# Designing a minibinder for a Lentzea DUF4937 domain-containing protein

Target sequence: MLIKWVRCEVTDPAAFDRGQRGWGALAGLPGFLGQRGGWGEQGIAHVVAFWRSADDHAAFLAGPHDALAAAQRGTYGEIEVRLFEGDPALVASDLRCVTGEVVALEPSWTVPPAV

Starting binder, 68 residues: SFIEDIRKKVKEAKGDPKKIKKLIRFINKFLEKYEDYEDDEEIIYIIKELRKMMQELVEELIKFGEFN

Predicted structure:
């Protein structure tokens, strides 16, 4: 299982939040297993996504990713993206297991997998 | 060879997001086609090399500052 951790130093929190609410189309993508996110310390946003495989994530990046991401461009300064293999049990776990800090979850950023 | 031809295309695609995405879609199509050929050592080797190249292409796309 692939884990994608996105860490942003947010410069416009309201605009970032509005854009992050727009990722609902992920739910129907092949291999998408869920996404959660929220606020860390000092204006940091964390988003953690779970994918069945690296292949499924690559197809997403080559397909619908840019259209979904466009709304958040310019709302953050620094961004880090990390991809790594993880235990499927992490999908339901506390995000601090991934981020290394407590994340104040934003329910409106949560995208469940399709049934 | 097939692997050398694809590796050359990967090198030519660096810095060009449209070419990178096209290659990722091509590689994924190939991987889906050969998903059930688990017992052929030559096919297993090709799949492994293609996945390495796809990881490189993904890393290149991430450098363009895309979120999620």

The target is a DUF4937 domain-containing protein from Lentzea, possibly a single domain of it. The site includes a helical stretch of the target, where A58, L61, A62 and H65 lie between the acidic D55 and D66. Beside it is a largely hydrophobic region formed by target V6, C8, F16, W23, Y76, I79, V81 and L83. The binder lays helices 2 and 3 against the helical stretch and extends its C-terminal loop into the hydrophobic region.

All structures and binding effects here are computed, not measured. Each round makes replacements in the best design so far, called the reference.

## Round 1: K21R and R51K

Binder K21, in helix 2, rests on target A62 and forms a salt bridge with target D66. Binder R51, in helix 3, pairs with target D55. The charge-preserving replacements K21R and R51K are predicted to weaken binding greatly.

The variant cannot be placed confidently on the target. Side-chain length and hydrogen-bond geometry may matter as well as charge, though neither replacement can be blamed alone. The starting design remains the reference.

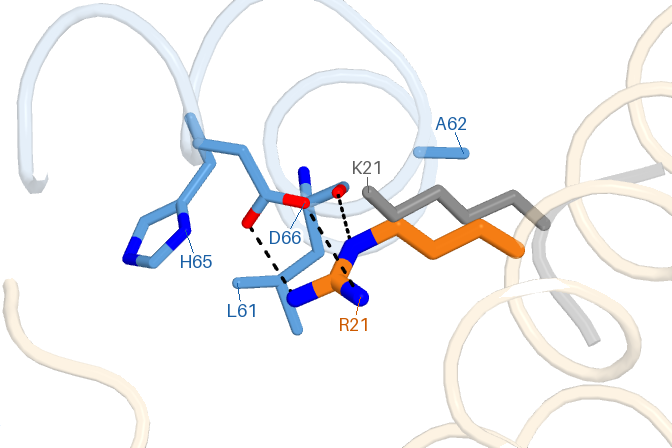
Binder K21R near target L61, A62, H65 and D66, with the old side chain gray, the new one orange and target residues blue. Only one of the repeated predictions is pictured each time, with dashes for its possible hydrogen bonds; only those that persist from model to model count as bonds in the text.

## Round 2: I62V

Binder I62, in helix 3, lies against the target's strand residues V81 and L83. As a result of I62V, predicted affinity decreases.

Valine, shorter by a methyl group, still reaches target V81 but loses L83. The salt bridge from binder E66 to target R73 also disappears. Isoleucine's extra reach probably helps seat the helix and the loop that follows, and I62 stays.

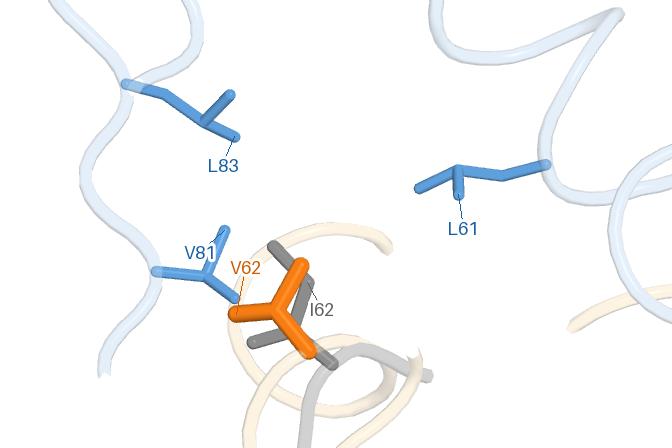
Binder I62V beside target L61, V81 and L83.

## Round 3: K21L

K21L puts a branched hydrocarbon in place of the binder lysine that contacts target A62 and D66. Against the reference, the computed outcome is strongly negative for binding.

No reliable pose emerges. Leucine could offer nonpolar contact but cannot pair with a carboxylate, so losing the bridge to target D66 is a plausible cause. The replacement is dropped.

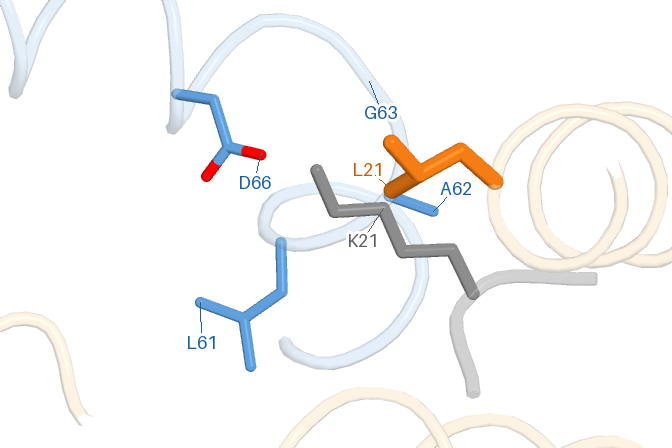
Binder K21L with target L61, A62, G63 and D66.

## Round 4: I62V and N68V

Binder I62 touches target V81 and L83, while the terminal N68 lies on target W23 and makes a backbone hydrogen bond to target K4. When introduced together, I62V and N68V severely impair predicted binding.

The complex is too uncertain to read contacts from. I62V is already unfavorable alone, and the larger loss here suggests an added cost from valine at the terminus. Neither is kept.

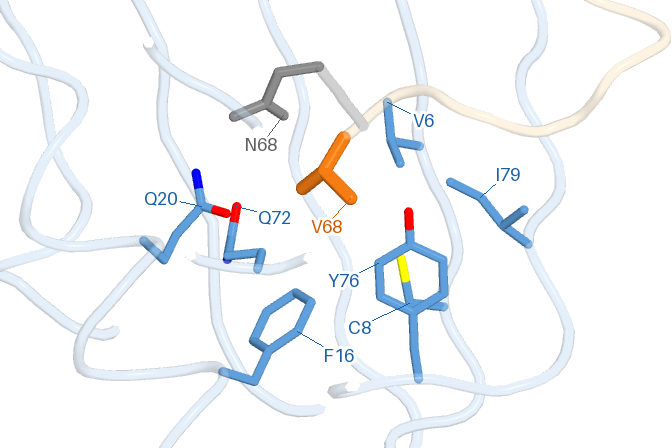
Binder N68V among target V6, C8, F16, Q20 and Y76.

## Round 5: M54R and N68E

Binder M54, in helix 3, covers target D55 and A58, and binder N68 contacts target K4 and W23. The charge-adding replacements M54R and N68E are predicted to weaken binding sharply.

There is no dependable pose to explain why. Charged groups are costly to strip of water, which could count against either replacement. The reference is unchanged.

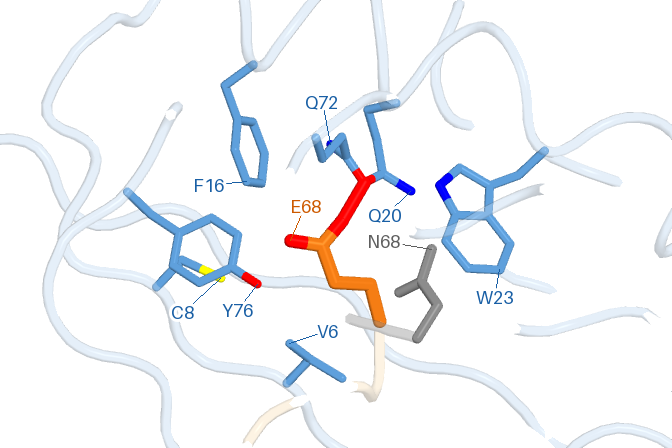
Binder N68E among target F16, Q20, W23, Q72 and Y76.

## Round 6: R51N

Binder R51 supplies the salt bridge to target D55. With R51N, modelled affinity falls steeply.

The binder's placement becomes uncertain. Asparagine is neutral and much shorter than arginine, so it probably lacks both the attraction and the reach to engage that aspartate. R51 is retained.

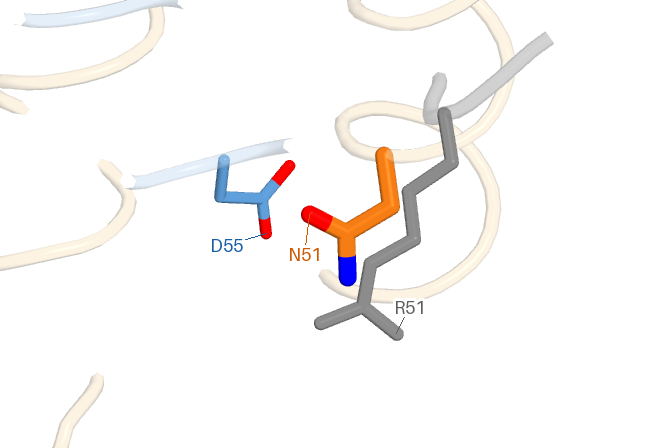
Binder R51N and target D55.

## Round 7: K21G and R51K

K21G removes the binder side chain that meets target A62 and D66, while R51K changes the partner of target D55 to lysine. Relative to the reference, the computed result is heavily negative for binding.

No trustworthy complex is obtained. Glycine cannot make the salt bridge and may loosen helix 2, but its effect cannot be separated from that of R51K. Both are discarded.

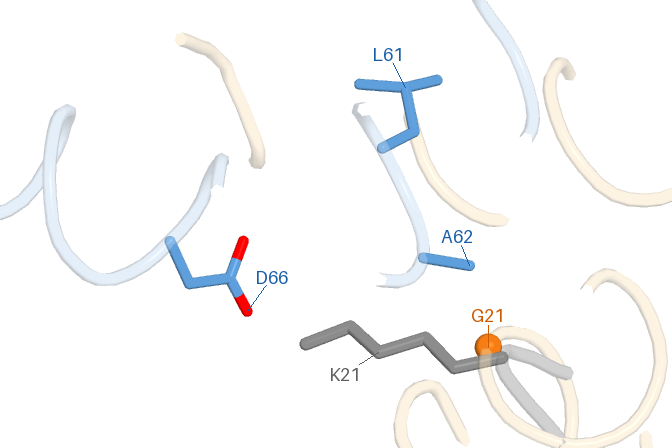
Binder K21G, laid onto the reference pose, near target L61, A62 and D66.

## Round 8: I24W and R51N

Binder I24, in helix 2, sits against target A58 and A62, and binder R51 bridges to target D55. Introducing I24W with R51N is predicted to impair binding greatly.

The variant has no well-defined pose. Tryptophan may be too bulky here, but R51N causes a large loss by itself, so this round says little about binder position 24. The reference stands.

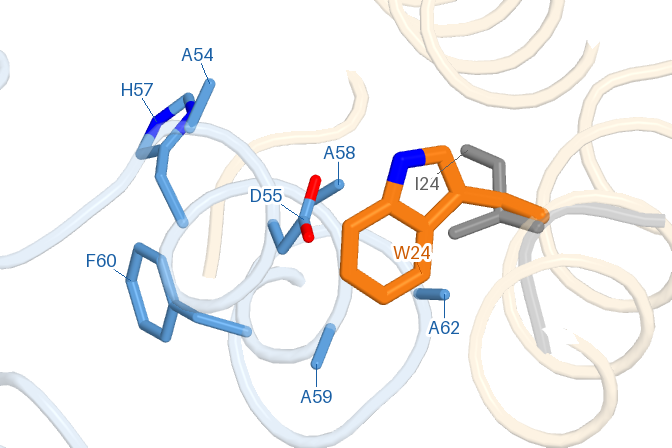
Binder I24W, overlaid on the reference pose, beside target D55, A58, A59 and A62.

## Round 9: K21Y

Binder K21 offers target A62 a hydrocarbon stem and target D66 a charged tip. The aromatic replacement K21Y is expected to weaken binding by a wide margin.

The binding mode is unresolved. Tyrosine can donate a hydrogen bond but, like leucine, is uncharged, which supports the inference that this position needs a cation. K21 stays.

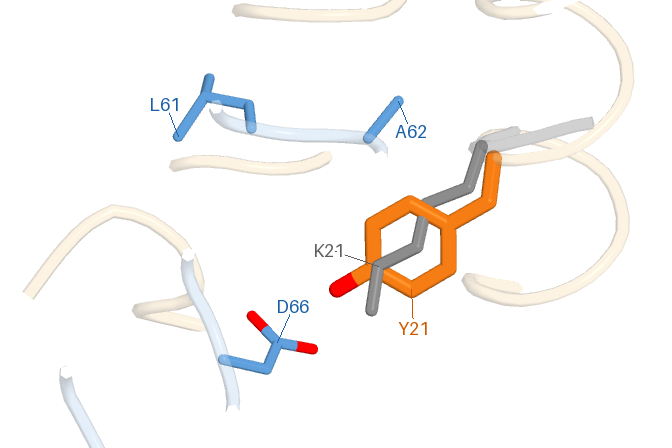
Binder K21Y, superimposed on the reference pose, near target L61, A62 and D66.

## Round 10: K21R and R25Q

Binder K21 contacts target A62 and D66. One turn along, binder R25 hydrogen-bonds to the backbone of target A62. As a result of K21R and R25Q, computed affinity decreases.

Both new residues preserve the contacts of the old ones, so local interactions do not explain the loss. Farther away, binder G65 loses its backbone hydrogen bond to target Y76. A small shift in seating or the reduced positive charge may be responsible. Neither replacement is adopted.

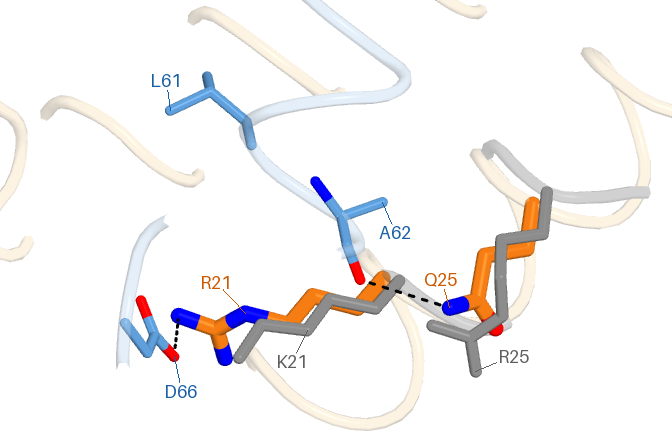
Binder K21R and R25Q with target L61, A62 and D66.

## Round 11: I24Y

I24Y places an aromatic ring where the binder's isoleucine meets target A58 and A62. Compared with the reference, the modelled outcome is strongly negative for binding.

No convincing pose is found. The target's small alanines let the helices approach closely, and a ring probably does not fit between them. I24 is retained.

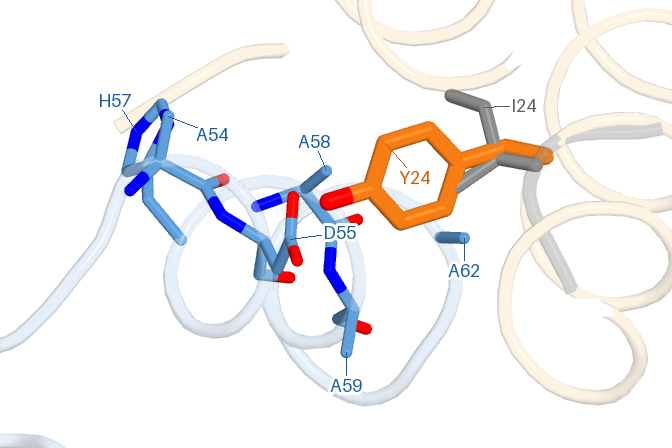
Binder I24Y, laid onto the reference pose, beside target D55, A58, A59 and A62.

## Round 12: V58A and N68F

Binder V58, in helix 3, touches target A58 and L61, while binder N68 contacts target K4 and W23. In this binder, V58A together with N68F greatly impairs predicted binding.

The new alanine keeps target A58 but loses target L61. Binder F68 spreads across target V6, C8, F16, Q20, W23, Q72, Y76 and I79, with backbone hydrogen bonds to target K4 and H65. Binder N28 and L31 gain contact with target A59 and D55, respectively. However, binder G65 loses its hydrogen bond to target Y76, and binder E66 its bridge to target R73.

F68 takes much of the surface that binder F67 uses in the reference, suggesting a rearranged loop. That shift, the thinner helix packing or both may outweigh the added contacts. The pair is dropped.

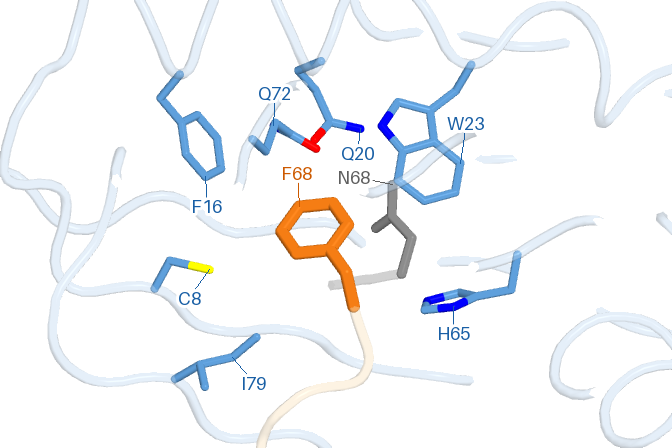
Binder N68F among target C8, F16, Q20, W23, H65, Q72 and I79.

## Round 13: I24W and F67N

Binder I24 rests on target A58 and A62. In the loop, binder F67 nestles against target V6, C8, F16, V47, Y76 and I79 and makes a backbone hydrogen bond to target H65. The bulky I24W and polar F67N are together predicted to weaken binding severely.

Contacts cannot be assigned with confidence. Crowding at binder position 24 would agree with round 11, and an amide is probably a poor match for the hydrophobic pocket. Neither is carried forward.

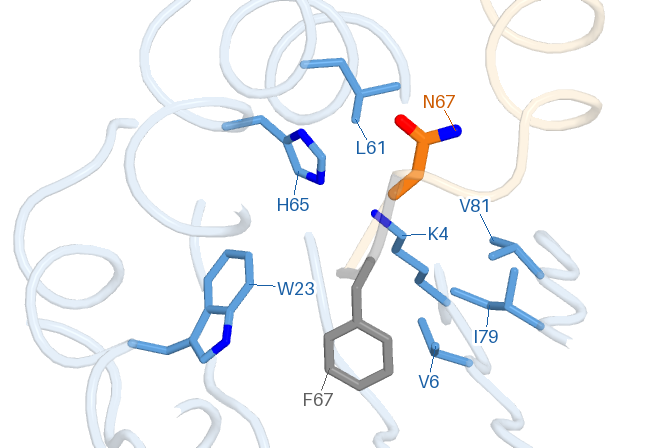
Binder F67N near target K4, V6, W23, L61, H65, I79 and V81.

## Round 14: F67I

Binder F67 reaches into the pocket lined by target V6, C8, F16, V47, Y76 and I79. As a result of F67I, predicted affinity increases greatly.

I67 lies against target F16, A69, Q72 and Y76, giving up C8, V47 and I79. It keeps the backbone hydrogen bond to target H65 and adds one to target Y76. A smaller side chain that is still hydrophobic may let the loop settle into better hydrogen-bonding geometry. This variant becomes the reference.

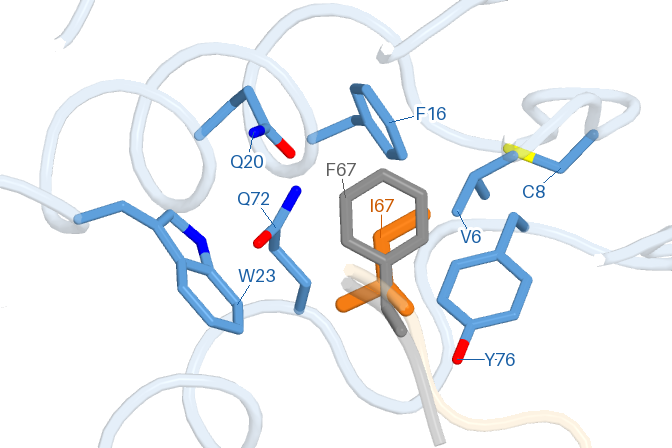
Binder F67I among target V6, C8, F16, Q72 and Y76.

## Round 15: P17K and N28L

In helix 2, binder P17 makes no lasting contact with the target, and binder N28 only grazes target D55, A58 and A59. Computed against the F67I reference, P17K with N28L is positive for binding.

Binder K17 forms a salt bridge with target D66, although it also lies near the positively charged target R73. Binder L28 settles against target D55 and A59. Added charge pairing, closer packing or both could account for the gain. Both replacements join the reference.

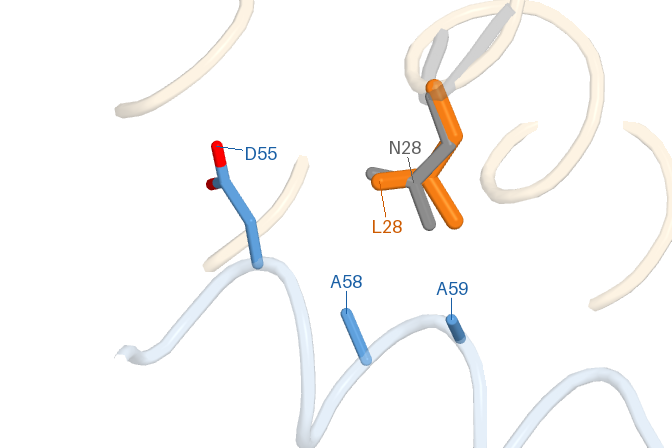
Binder N28L beside target D55, A58 and A59.

## Round 16: L61Y and N68F

Binder L61, in helix 3, meets the target's own L61. Binder N68 contacts target K4 and W23 and, in this reference, also hydrogen-bonds to target Q20. Once introduced, L61Y and N68F sharply impair modelled binding.

Binder Y61 keeps the leucine contact and hydrogen-bonds to target D66, while binder F68 lies against target K4, V6, H57, L61, H65 and V81. The terminal hydrogen bonds are gone, binder K17 loses its bridge to target D66, and binder E66 leaves target H65. Tyrosine may compete for the aspartate, and phenylalanine may pull the tail out of place. Neither is kept.

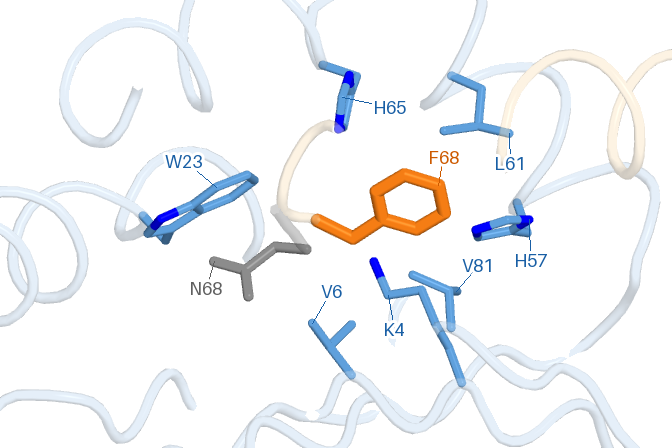
Binder N68F near target K4, V6, H57, L61, H65 and V81.

## The final design

The best design carries P17K, N28L and F67I. It has a confidently modelled interface and is predicted to bind far better than the start.

Final binder: SFIEDIRKKVKEAKGDKKKIKKLIRFILKFLEKYEDYEDDEEIIYIIKELRKMMQELVEELIKFGEIN

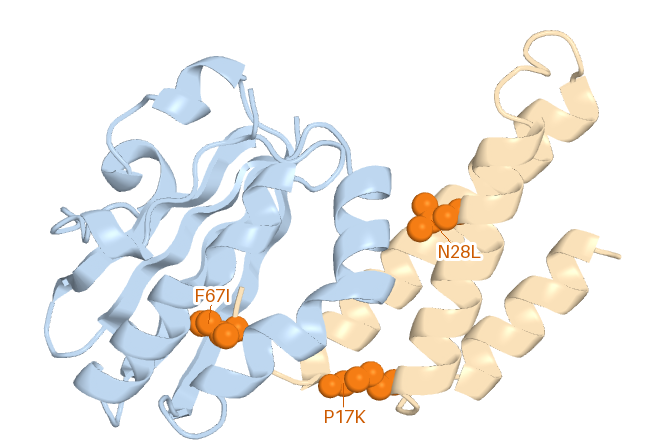
The final complex, with the target pale blue, the binder pale orange and side chains that differ from the start as orange spheres.

## What this target wants from a binder

The predictions favor positive side chains facing the target's aspartates: binder R51 for target D55, and binder K21 for target D66. Neutral replacements tried at either position are very costly, and even charge-preserving ones appear only in unfavorable combinations. Binder K17 and L28, tested only together, extend this face, and binder R25 bonds to the target's backbone.

For packing, the models favor nonaromatic hydrophobic residues: binder I24, M54, V58 and L61 along the target's helix, and binder I62 reaching target V81 and L83. The direct evidence is against tyrosine at binder position 24 and valine at 62, while the other positions are varied only in pairs.

In the binder's loop, the predictions prefer isoleucine to phenylalanine at 67, flanked by G65, E66 and N68 making polar contacts. Every variant that replaces N68 fares far worse, though each carries another change. Avoid bulk that gains contact at the expense of the loop's hydrogen bonds or the existing salt bridges.